Side-chain requirements for a minibinder against an ArsR family regulator

A surface that mixes apolar side chains with charged and polar ones poses a double problem: a binder must shield the former from water without stripping the latter of hydrogen-bonding partners. The site studied here, on an ArsR family transcriptional regulator from the Rhizobium/Agrobacterium group, was of this kind. All structures and binding changes were computed, and none was measured.

Target sequence: MSLSHSRRNQFVRLSSELLDAMANAQRLAILSILIGEEISVGSLSKRIGLSQSALSQHLSRLRSAGLVVTRRDAQTIYYRCEDSGVKQLVATLSELFPSKTPPASFGV

Starting sequence of the 86-residue minibinder: SKEELEELLKKIDAFIKLLEDLLKESKFSKEAKERIKDFIEKAKRLRKFAKKLYDKPEEVDEEDEEEAMAFFEPFKGTTARELAAN

Predicted starting complex, target first:
């Protein structure tokens, strides 16, 4: 069960990527929306109040860390998050933001 | 590498600080505060592992690795969790 040298290096890199993806308030807000619904970049950009360029950068980090997945419907790409760890973290944090918790989405 | 471990340590510290700052909010329920503390504790175990791997890699054993991987247990879509399952 001990990790080999090569697997230890991989563990370190992937752990850093996961933690980097989650240690940001905007990315946590994005994840809270994606747990509750599947949404396109354009709609999410309007919901969260970020430019599509800034949002795409955040989504790229989240996808690289394995926290979000995509689905294509015709010419539109939708994002969602089904990760159980993110669900637990977001559920805990939703109590902090009362103005952002009344609807099913986390909101900005 | 030691550079990658330094980056991991910085990112663990940033995550812990974010959660510790959130714990200062008096609005959280008792249950929510306990869950945040659980995430912090697991992150501290991961930090201990990363620091030991940085300082004394030959002394890292299976127990150290299991404690570190507890942080990733809920995250089924990550390779780190996949490594913990193996």
């Amino acid at each position: 069960m001990s990790l080999s040298h090569s697997r230890r290096n991989q563990f370190v890199r992937l752990s850093s990527e996961l933690l980097d993806a989650m240690a940001n308030a905007q990315r946590l807000a994005i994840l809270s929306i994606l747990i509750g619904e599947e949404i396109s970049v354009g709609s999410l950009s309007k919901r969260i109040g970020l430019s599509q360029s800034a949002l795409s950068q955040h989504l790229s980090r989240l996808r690289s860390a394995g926290l979000v997945v995509t689905r294509r419907d015709a010419q539109t790409i939708y994002y969602r998050c089904e990760d159980s760890g993110v669900k637990q973290l977001v559920a805990t944090l939703s109590e902090l933001f009362p103005s952002k918790t009344p609807p099913a989405s986390f909101g900005v | 590498s030691k550079e990658e471990l330094e980056e991991l340590l910085k990112k663990i510290d940033a995550f812990i600080k974010l959660l510790e700052d959130l714990l200062k909010e008096s609005k959280f329920s008792k249950e929510a505060k306990e869950r945040i503390k659980d995430f912090i504790e697991k992150a501290k175990r991961l930090r201990k592992f990363a620091k030991k791997l940085y300082d004394k890699p030959e002394e890292v054993d299976e127990e150290d690795e299991e404690e570190a991987m507890a942080f990733f247990e809920p995250f089924k879509g990550t390779t780190a969790r996949e490594l913990a399952a193996n």

The starting design served as the first lead. Each later design was made by mutating the current lead and was compared with it.

(1) With L5F, predicted binding stayed level with that of the current lead. Leu5, in the binder's first helix, had rested against target Val12, which the phenylalanine only grazed. Binder Pro57 and Val60 lost contact with target Arg8, while binder Leu53 reached target Phe11. The larger side chain brought no evident benefit, and the leucine was kept.

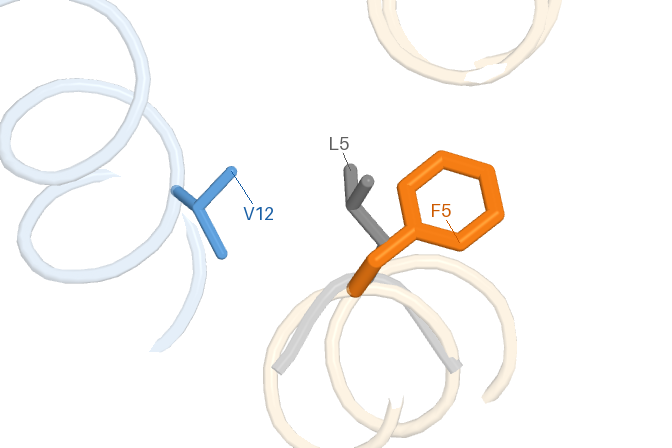
The L5F mutation beside target Val12, with the old side chain in gray, the new one in orange and target residues in blue. In every panel, a dashed line is a polar contact in that particular model; the discussion ignores those that don't recur across predictions.

(2) Applied to the current lead, L8F was predicted to disfavor binding. Binder Leu8, a turn further along the first helix, had lain against target Val12, Ser15 and Ser16, with a backbone hydrogen bond to Ser16. The variant could not be placed reliably on the target, so its contacts were unknown. A rigid ring may have been too bulky for such a close approach, and it was not retained.

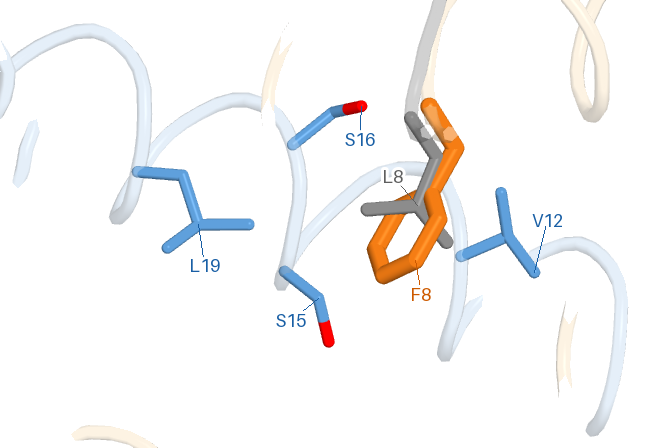
The L8F mutation with target Val12, Ser15, Ser16 and Leu19.

(3) L8I likely gave a poorer binder than the current lead, and again no trustworthy pose emerged. Isoleucine matches leucine in volume but branches next to the backbone, so bulk alone could not account for both results. The surface around target Val12 and Ser15 apparently suited the particular shape of binder Leu8, which stayed.

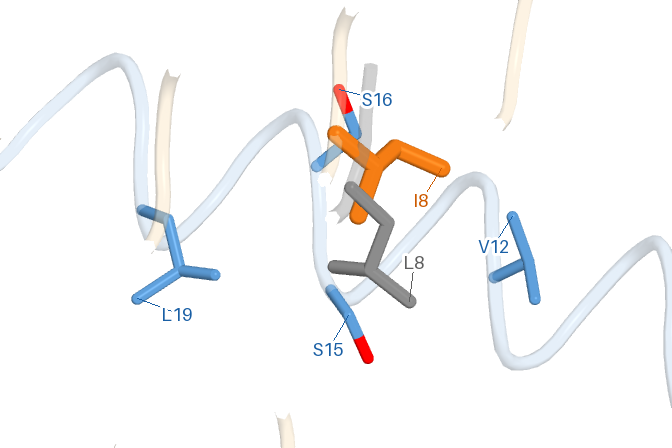
The L8I mutation with target Val12, Ser15, Ser16 and Leu19.

(4) The predicted outcome for A32S/N86I was a large gain over the current lead. In the binder's second helix, Ala32 had hardly reached the target, whereas Ser32 offered a hydroxyl that hydrogen-bonded to target Glu95. At the binder's C-terminus, Asn86 had only brushed target Arg7, but Ile86 nestled against target Leu3, Arg7, Gln10 and Phe11. Binder Phe15 and Leu18 also extended their packing. Either the new hydrogen bond or the added apolar burial could have contributed, and both mutations passed into the new lead.

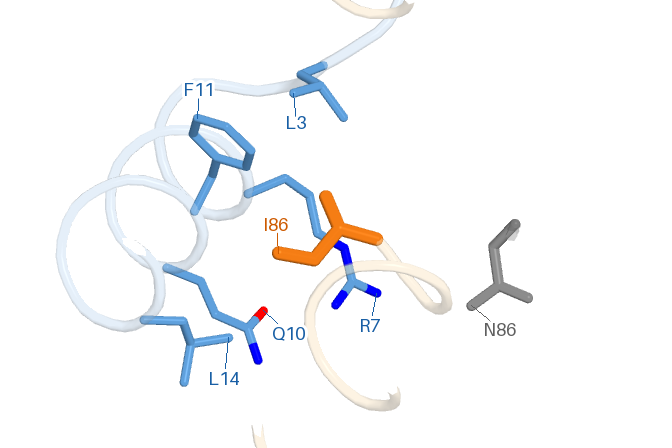
The N86I mutation with target Leu3, Arg7, Gln10, Phe11 and Leu14, the old binder overlaid on the new pose.

(5) For I36V/F49Q, predicted binding worsened sharply. Both positions lay in the binder's second helix. Val36 still touched target Thr92, as the isoleucine had, but Gln49 made no lasting contact where Phe49 had packed against target Phe11. Exchanging an aromatic partner for a polar amide was the more plausible cause, although the two mutations were not separated. The lead was unchanged.

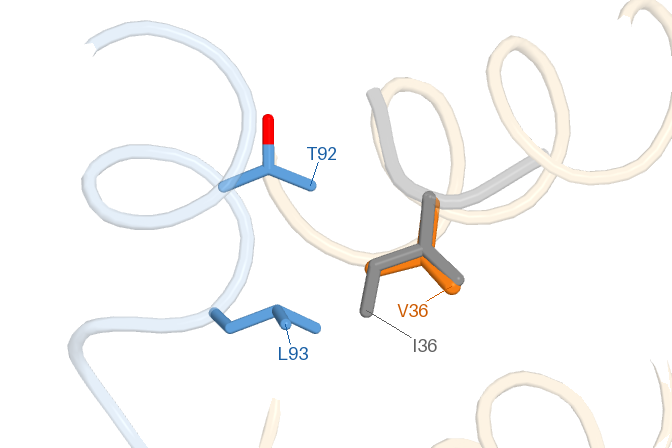
The I36V mutation with target Thr92 and Leu93.

(6) With L18F/L53M/F75L/I86N, the predicted affinity fell steeply. Binder Phe18 and Met53 kept the partners of the leucines they replaced. Binder Phe75, in the loop after the third helix, had filled a largely apolar patch formed by target Leu18, Met22, Asp83, Gly85 and Val86; Leu75 left it and merely skimmed target Leu28 and Ser32. Restoring the binder's Asn86 also removed the C-terminal packing. Either loss could have mattered, and the design was set aside.

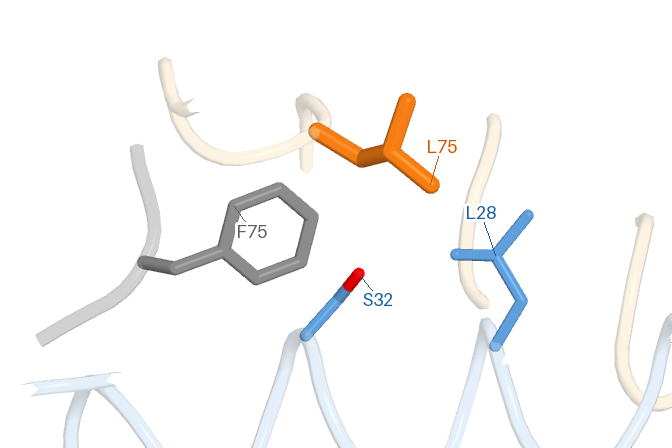
The F75L mutation with target Leu28 and Ser32, the old binder overlaid on the new pose.

(7) Once E4D/T79K was introduced, binding was expected to decrease relative to the current lead. Binder Glu4 had leaned on target Arg13, which the shorter Asp4 did not reach in this model. In the binder's fourth helix, Thr79 had touched target Leu14 and Ala65 and hydrogen-bonded to the Ala65 backbone, whereas Lys79 kept only Leu14. A long, charged side chain was perhaps a poor substitute for a compact hydroxyl. The pair was not adopted.

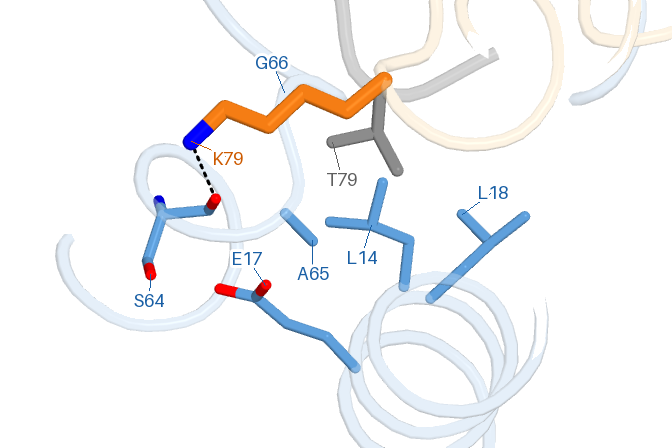
The T79K mutation with target Leu14, Glu17, Leu18, Ser64, Ala65 and Gly66.

(8) E4D/I12A/F72V/L83F was predicted to favor binding. This time binder Asp4 formed a salt bridge with target Arg13, so aspartate was not inherently too short. Binder Ala12 largely withdrew from target Leu19, and binder Val72, in the third helix, kept target Phe11 and Leu18 but released Ser15, which binder Leu46 now touched. In the fourth helix, Phe83 added target Arg7 to the Phe11 and Leu14 contacts of the former leucine. Trimming some side chains while enlarging another may have let the helices settle better, but no single mutation could be credited. All four entered the new lead.

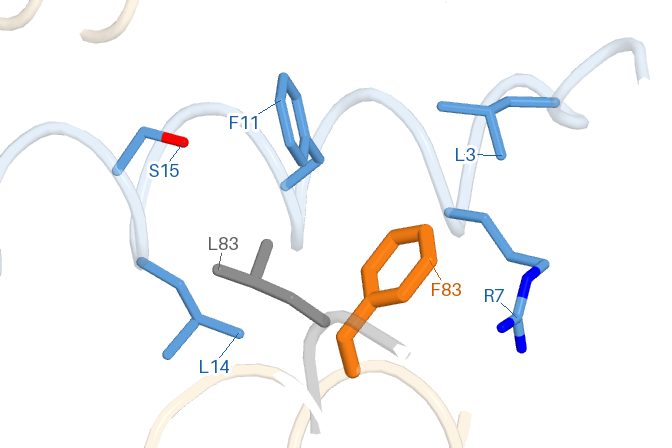
The L83F mutation with target Leu3, Arg7, Phe11, Leu14 and Ser15.

(9) E62Q/F75M likely made a much poorer binder than the current lead. Glu62, in the binder's third helix, had engaged target Met1 and Ser2, and the glutamine let go almost entirely. Binder Met75 held target Leu18, Met22 and Val86 but lost Asp83 and Gly85. As in design 6, a large decline accompanied removal of the ring, suggesting that an aliphatic chain could not cover this patch as well. Neither mutation was kept.

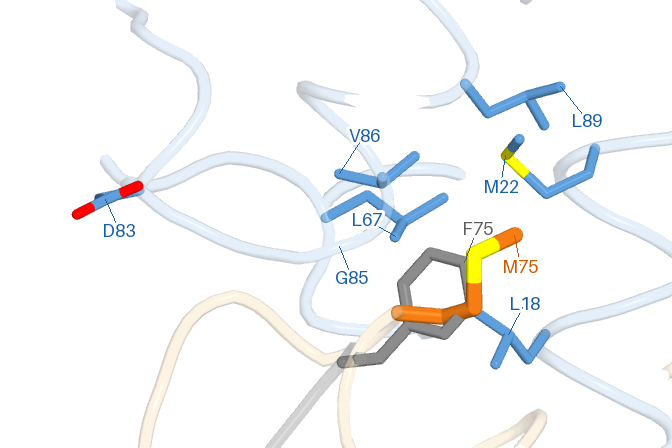
The F75M mutation with target Leu18, Met22, Leu67, Asp83, Gly85, Val86 and Leu89.

(10) The predicted outcome for F83V was essentially no change from the current lead. Binder Val83 retained target Phe11 while giving up Arg7 and Leu14. A small apolar side chain therefore seemed sufficient, and the ring was unlikely to explain the gain in design 8 by itself. Phe83 remained in the lead.

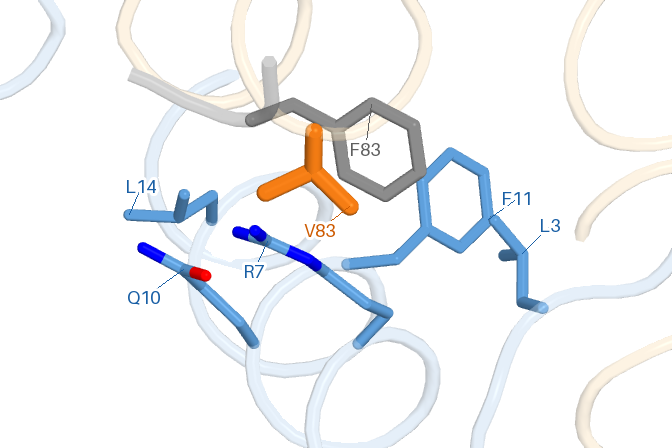
The F83V mutation with target Leu3, Arg7, Gln10, Phe11 and Leu14.

(11) For L18F/K56N/P74A/T78V, predicted binding worsened. Binder Phe18, in the first helix, spread beyond target Ala23 and Asn24 to Ala25 and Leu28, while binder positions 56 and 78 made little or no contact before or after. The binder's Pro74 had held backbone hydrogen bonds to target Ser84 and Gly85, and Ala74 lost them. Proline restricts backbone motion and may have shaped the loop for this pairing, though its role was not isolated. The lead stood.

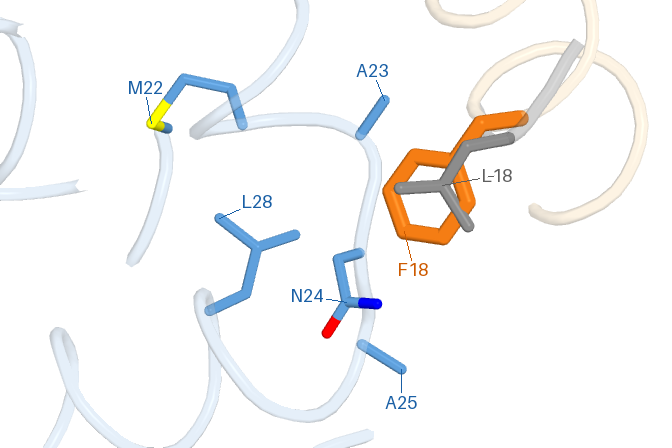
The L18F mutation with target Met22, Ala23, Asn24, Ala25 and Leu28.

(12) With E62N, the predicted affinity stayed about where it was. Binder Asn62 abandoned the packing on target Met1 and Ser2 and the hydrogen bond to the Ser2 backbone. These contacts with a probably mobile terminus thus appeared dispensable, which pointed to F75M as the likelier cause of the decline in design 9. Glu62 was retained.

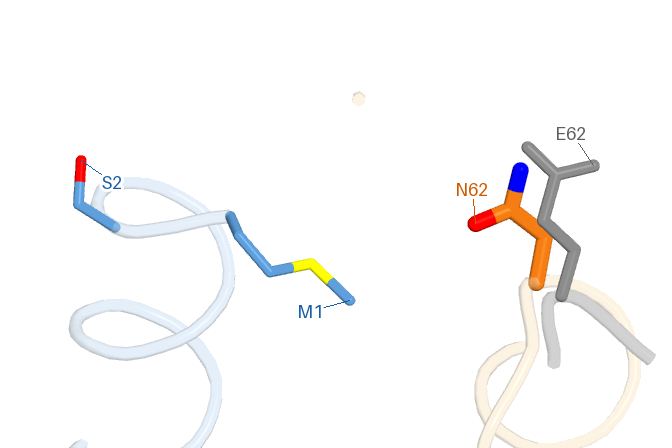
The E62N mutation with target Met1 and Ser2.

(13) Once L22F was introduced, binding was expected to increase relative to the current lead. Leu22, late in the binder's first helix, had touched only target Leu96, whereas the phenylalanine spanned target Leu28, Leu93 and Leu96. The broader ring presumably buried more of this leucine cluster. The gain came despite loss of the hydrogen bond from binder Ser32 to target Glu95, and it belonged to a single mutation, which defined the new lead.

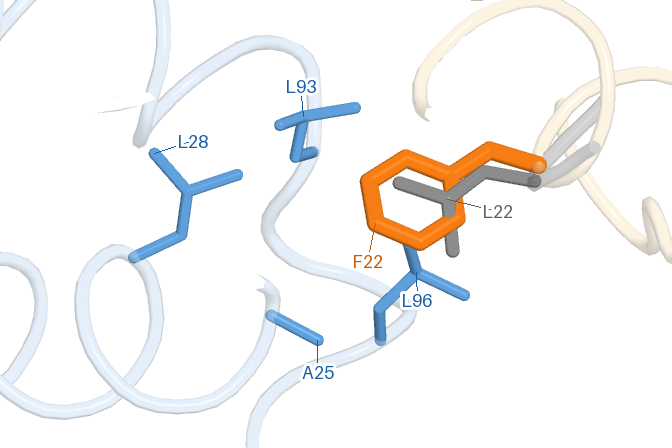
The L22F mutation with target Ala25, Leu28, Leu93 and Leu96.

(14) L5V/L18F/L46A/F83K was predicted to disfavor binding strongly. Binder Val5 kept target Val12, and binder Phe18 again reached target Leu28, which binder Phe22 now lost. In the binder's second helix, Ala46 was too short to preserve the leucine's contacts with target Phe11, Ser15 and Leu19. Binder Lys83 also left target Phe11 and Leu14. Uncovering this apolar face was a reasonable explanation, though it could not be assigned to one mutation. None was carried forward.

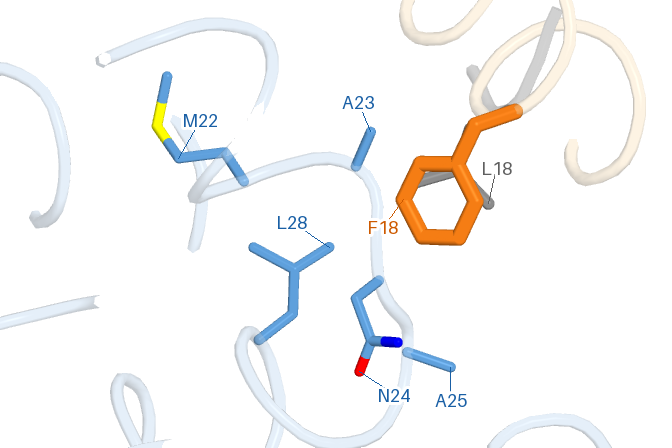
The L18F mutation with target Met22, Ala23, Asn24, Ala25 and Leu28.

(15) I36L/K76P was likely on par with the current lead as a binder. Binder Leu36 kept target Thr92 but not Leu93. In the binder's loop, Pro76 lost the lysine's contact with target Gly66 and its backbone hydrogen bond to target Asp83. Nearby, binder Arg81 and Glu82 gained contacts as binder Phe83 shed some, so the changes may have offset one another. The lead was retained.

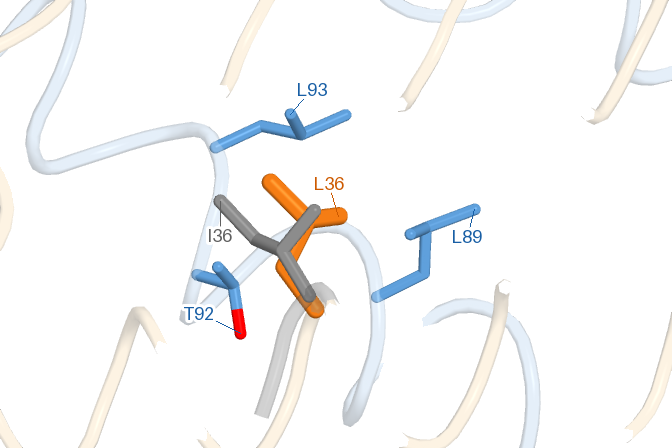
The I36L mutation with target Leu89, Thr92 and Leu93.

(16) The predicted outcome for L18E/E65D was a large loss, with no dependable pose. Binder Leu18 had packed against target Ala23 and Asn24, where a carboxylate would probably be costly to bury. Glu65, in the binder's third helix, had formed a salt bridge with target Arg8 and a hydrogen bond to the backbone of target Leu3, and aspartate may have been too short for both. The effects could not be separated, and the design was dropped.

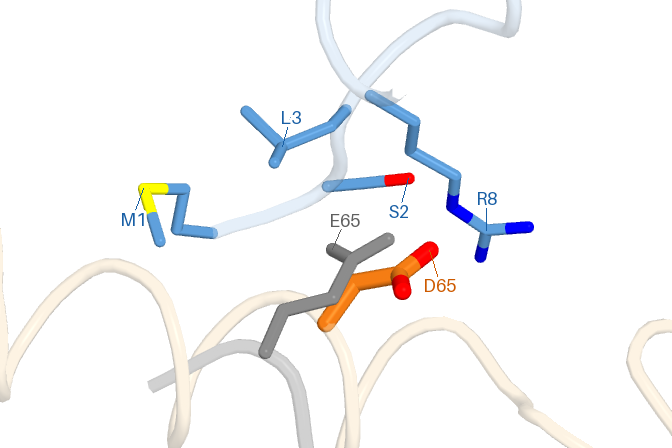
The E65D mutation with target Met1, Ser2, Leu3 and Arg8, the variant overlaid on the earlier design's pose.

(17) For F39M/K76D, predicted binding held steady. Met39, in the binder's second helix, kept target Leu89 but released Gln88. Binder Asp76 preserved the backbone hydrogen bond to target Asp83 and added hydrogen bonds to target Ser84, perhaps offsetting the like charge it placed near Asp83. Together with design 15, this suggested a permissive position 76. The lead did not change.

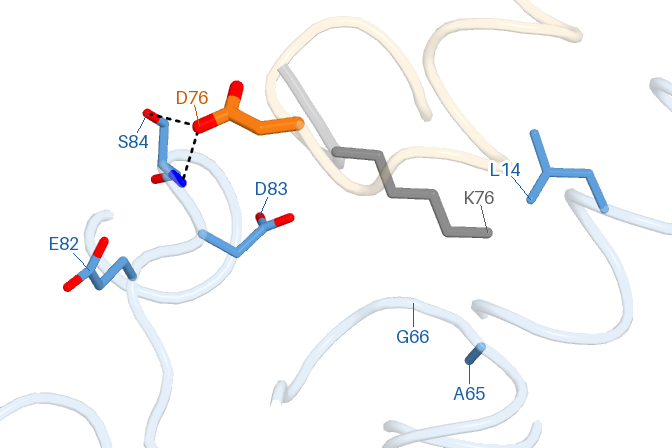
The K76D mutation with target Leu14, Ala65, Gly66, Glu82, Asp83 and Ser84.

(18) With A12K/I36V/F71K/P74S, the predicted affinity fell markedly, and the complex could not be modelled with confidence. Binder Ala12 had sat near target Leu19, and binder Phe71, in the third helix, had covered target Leu18, Leu19 and Met22. Lysines at both positions would have directed charge at an apolar surface. The design also shortened binder Ile36 and removed binder Pro74, so several causes were possible, and it was discarded.

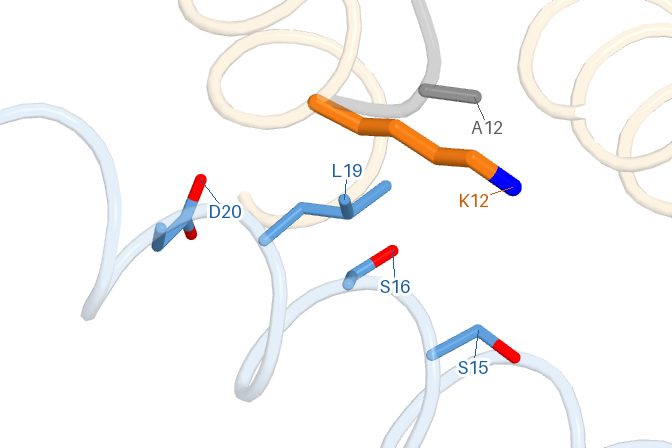
The A12K mutation with target Ser15, Ser16, Leu19 and Asp20.

(19) Once A14Y/F28Y/T79I/F83H was introduced, binding was expected to decrease relative to the current lead. Binder Tyr14, like the alanine, hardly met target Ala23, and binder Ile79 gained target Leu14. However, Tyr28, in the binder's first loop, lost the phenylalanine's hold on target Leu93, Glu95 and Leu96, and binder His83 left target Gln10, Phe11 and Leu14. Both new rings were more polar than those they replaced and may have preferred solvent. The mutations were not kept.

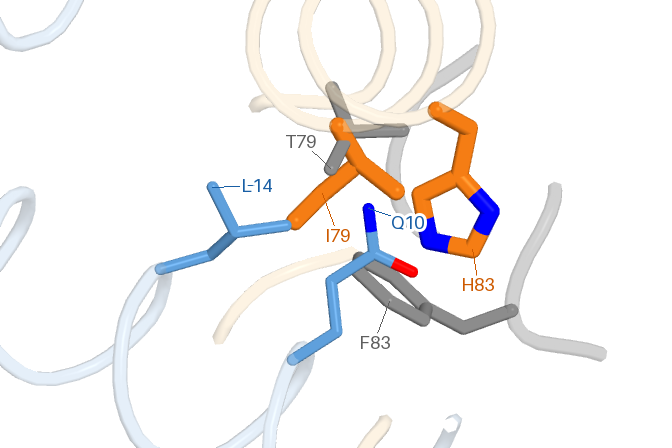
The F83H and T79I mutations with target Gln10 and Leu14, the old binder overlaid on the new pose.

Design 13 was the best overall. It carried E4D/I12A/L22F/A32S/F72V/L83F/N86I, had a confidently modelled interface, and was predicted to bind far better than the starting design. Neither Ser32 nor Ile86 of the binder held a steady contact in its model, so the contacts seen in design 4 did not explain their lasting value, if any.

Final sequence: SKEDLEELLKKADAFIKLLEDFLKESKFSKESKERIKDFIEKAKRLRKFAKKLYDKPEEVDEEDEEEAMAFVEPFKGTTAREFAAI

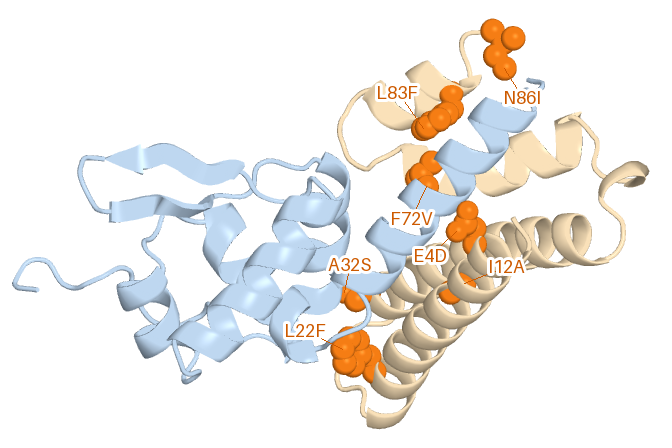
The final complex, with the target in pale blue, the binder in pale orange and side chains that differ from the start as orange spheres.

Taken together, the predictions favored well-fitted apolar cover of the target's helices. Single mutations gave the firmest evidence: leucine at binder position 8, against target Val12 and Ser15, and phenylalanine at binder position 22, across target Leu28, Leu93 and Leu96. Combined mutations supported keeping binder Phe75 and Phe71 over target Leu18 and Met22, binder Leu46 and Phe49 around target Phe11, and binder Phe28 beside target Leu93 and Leu96. Binder position 83 accepted either phenylalanine or valine against target Phe11. Among polar contacts, the predictions were consistent with preserving the salt bridge from binder Glu65 to target Arg8 and the backbone bonds from binder Pro74 to target Ser84 and Gly85, whereas binder positions 62 and 76 appeared tolerant.

The predictions generally disfavored designs that put charged or polar groups against the apolar patches, or that removed the ring at binder position 75. Nor did they reward bulk alone: phenylalanine brought nothing at binder position 5, was unfavorable at position 8, and appeared at position 18 only in designs predicted to bind less well, even where it touched more of the target.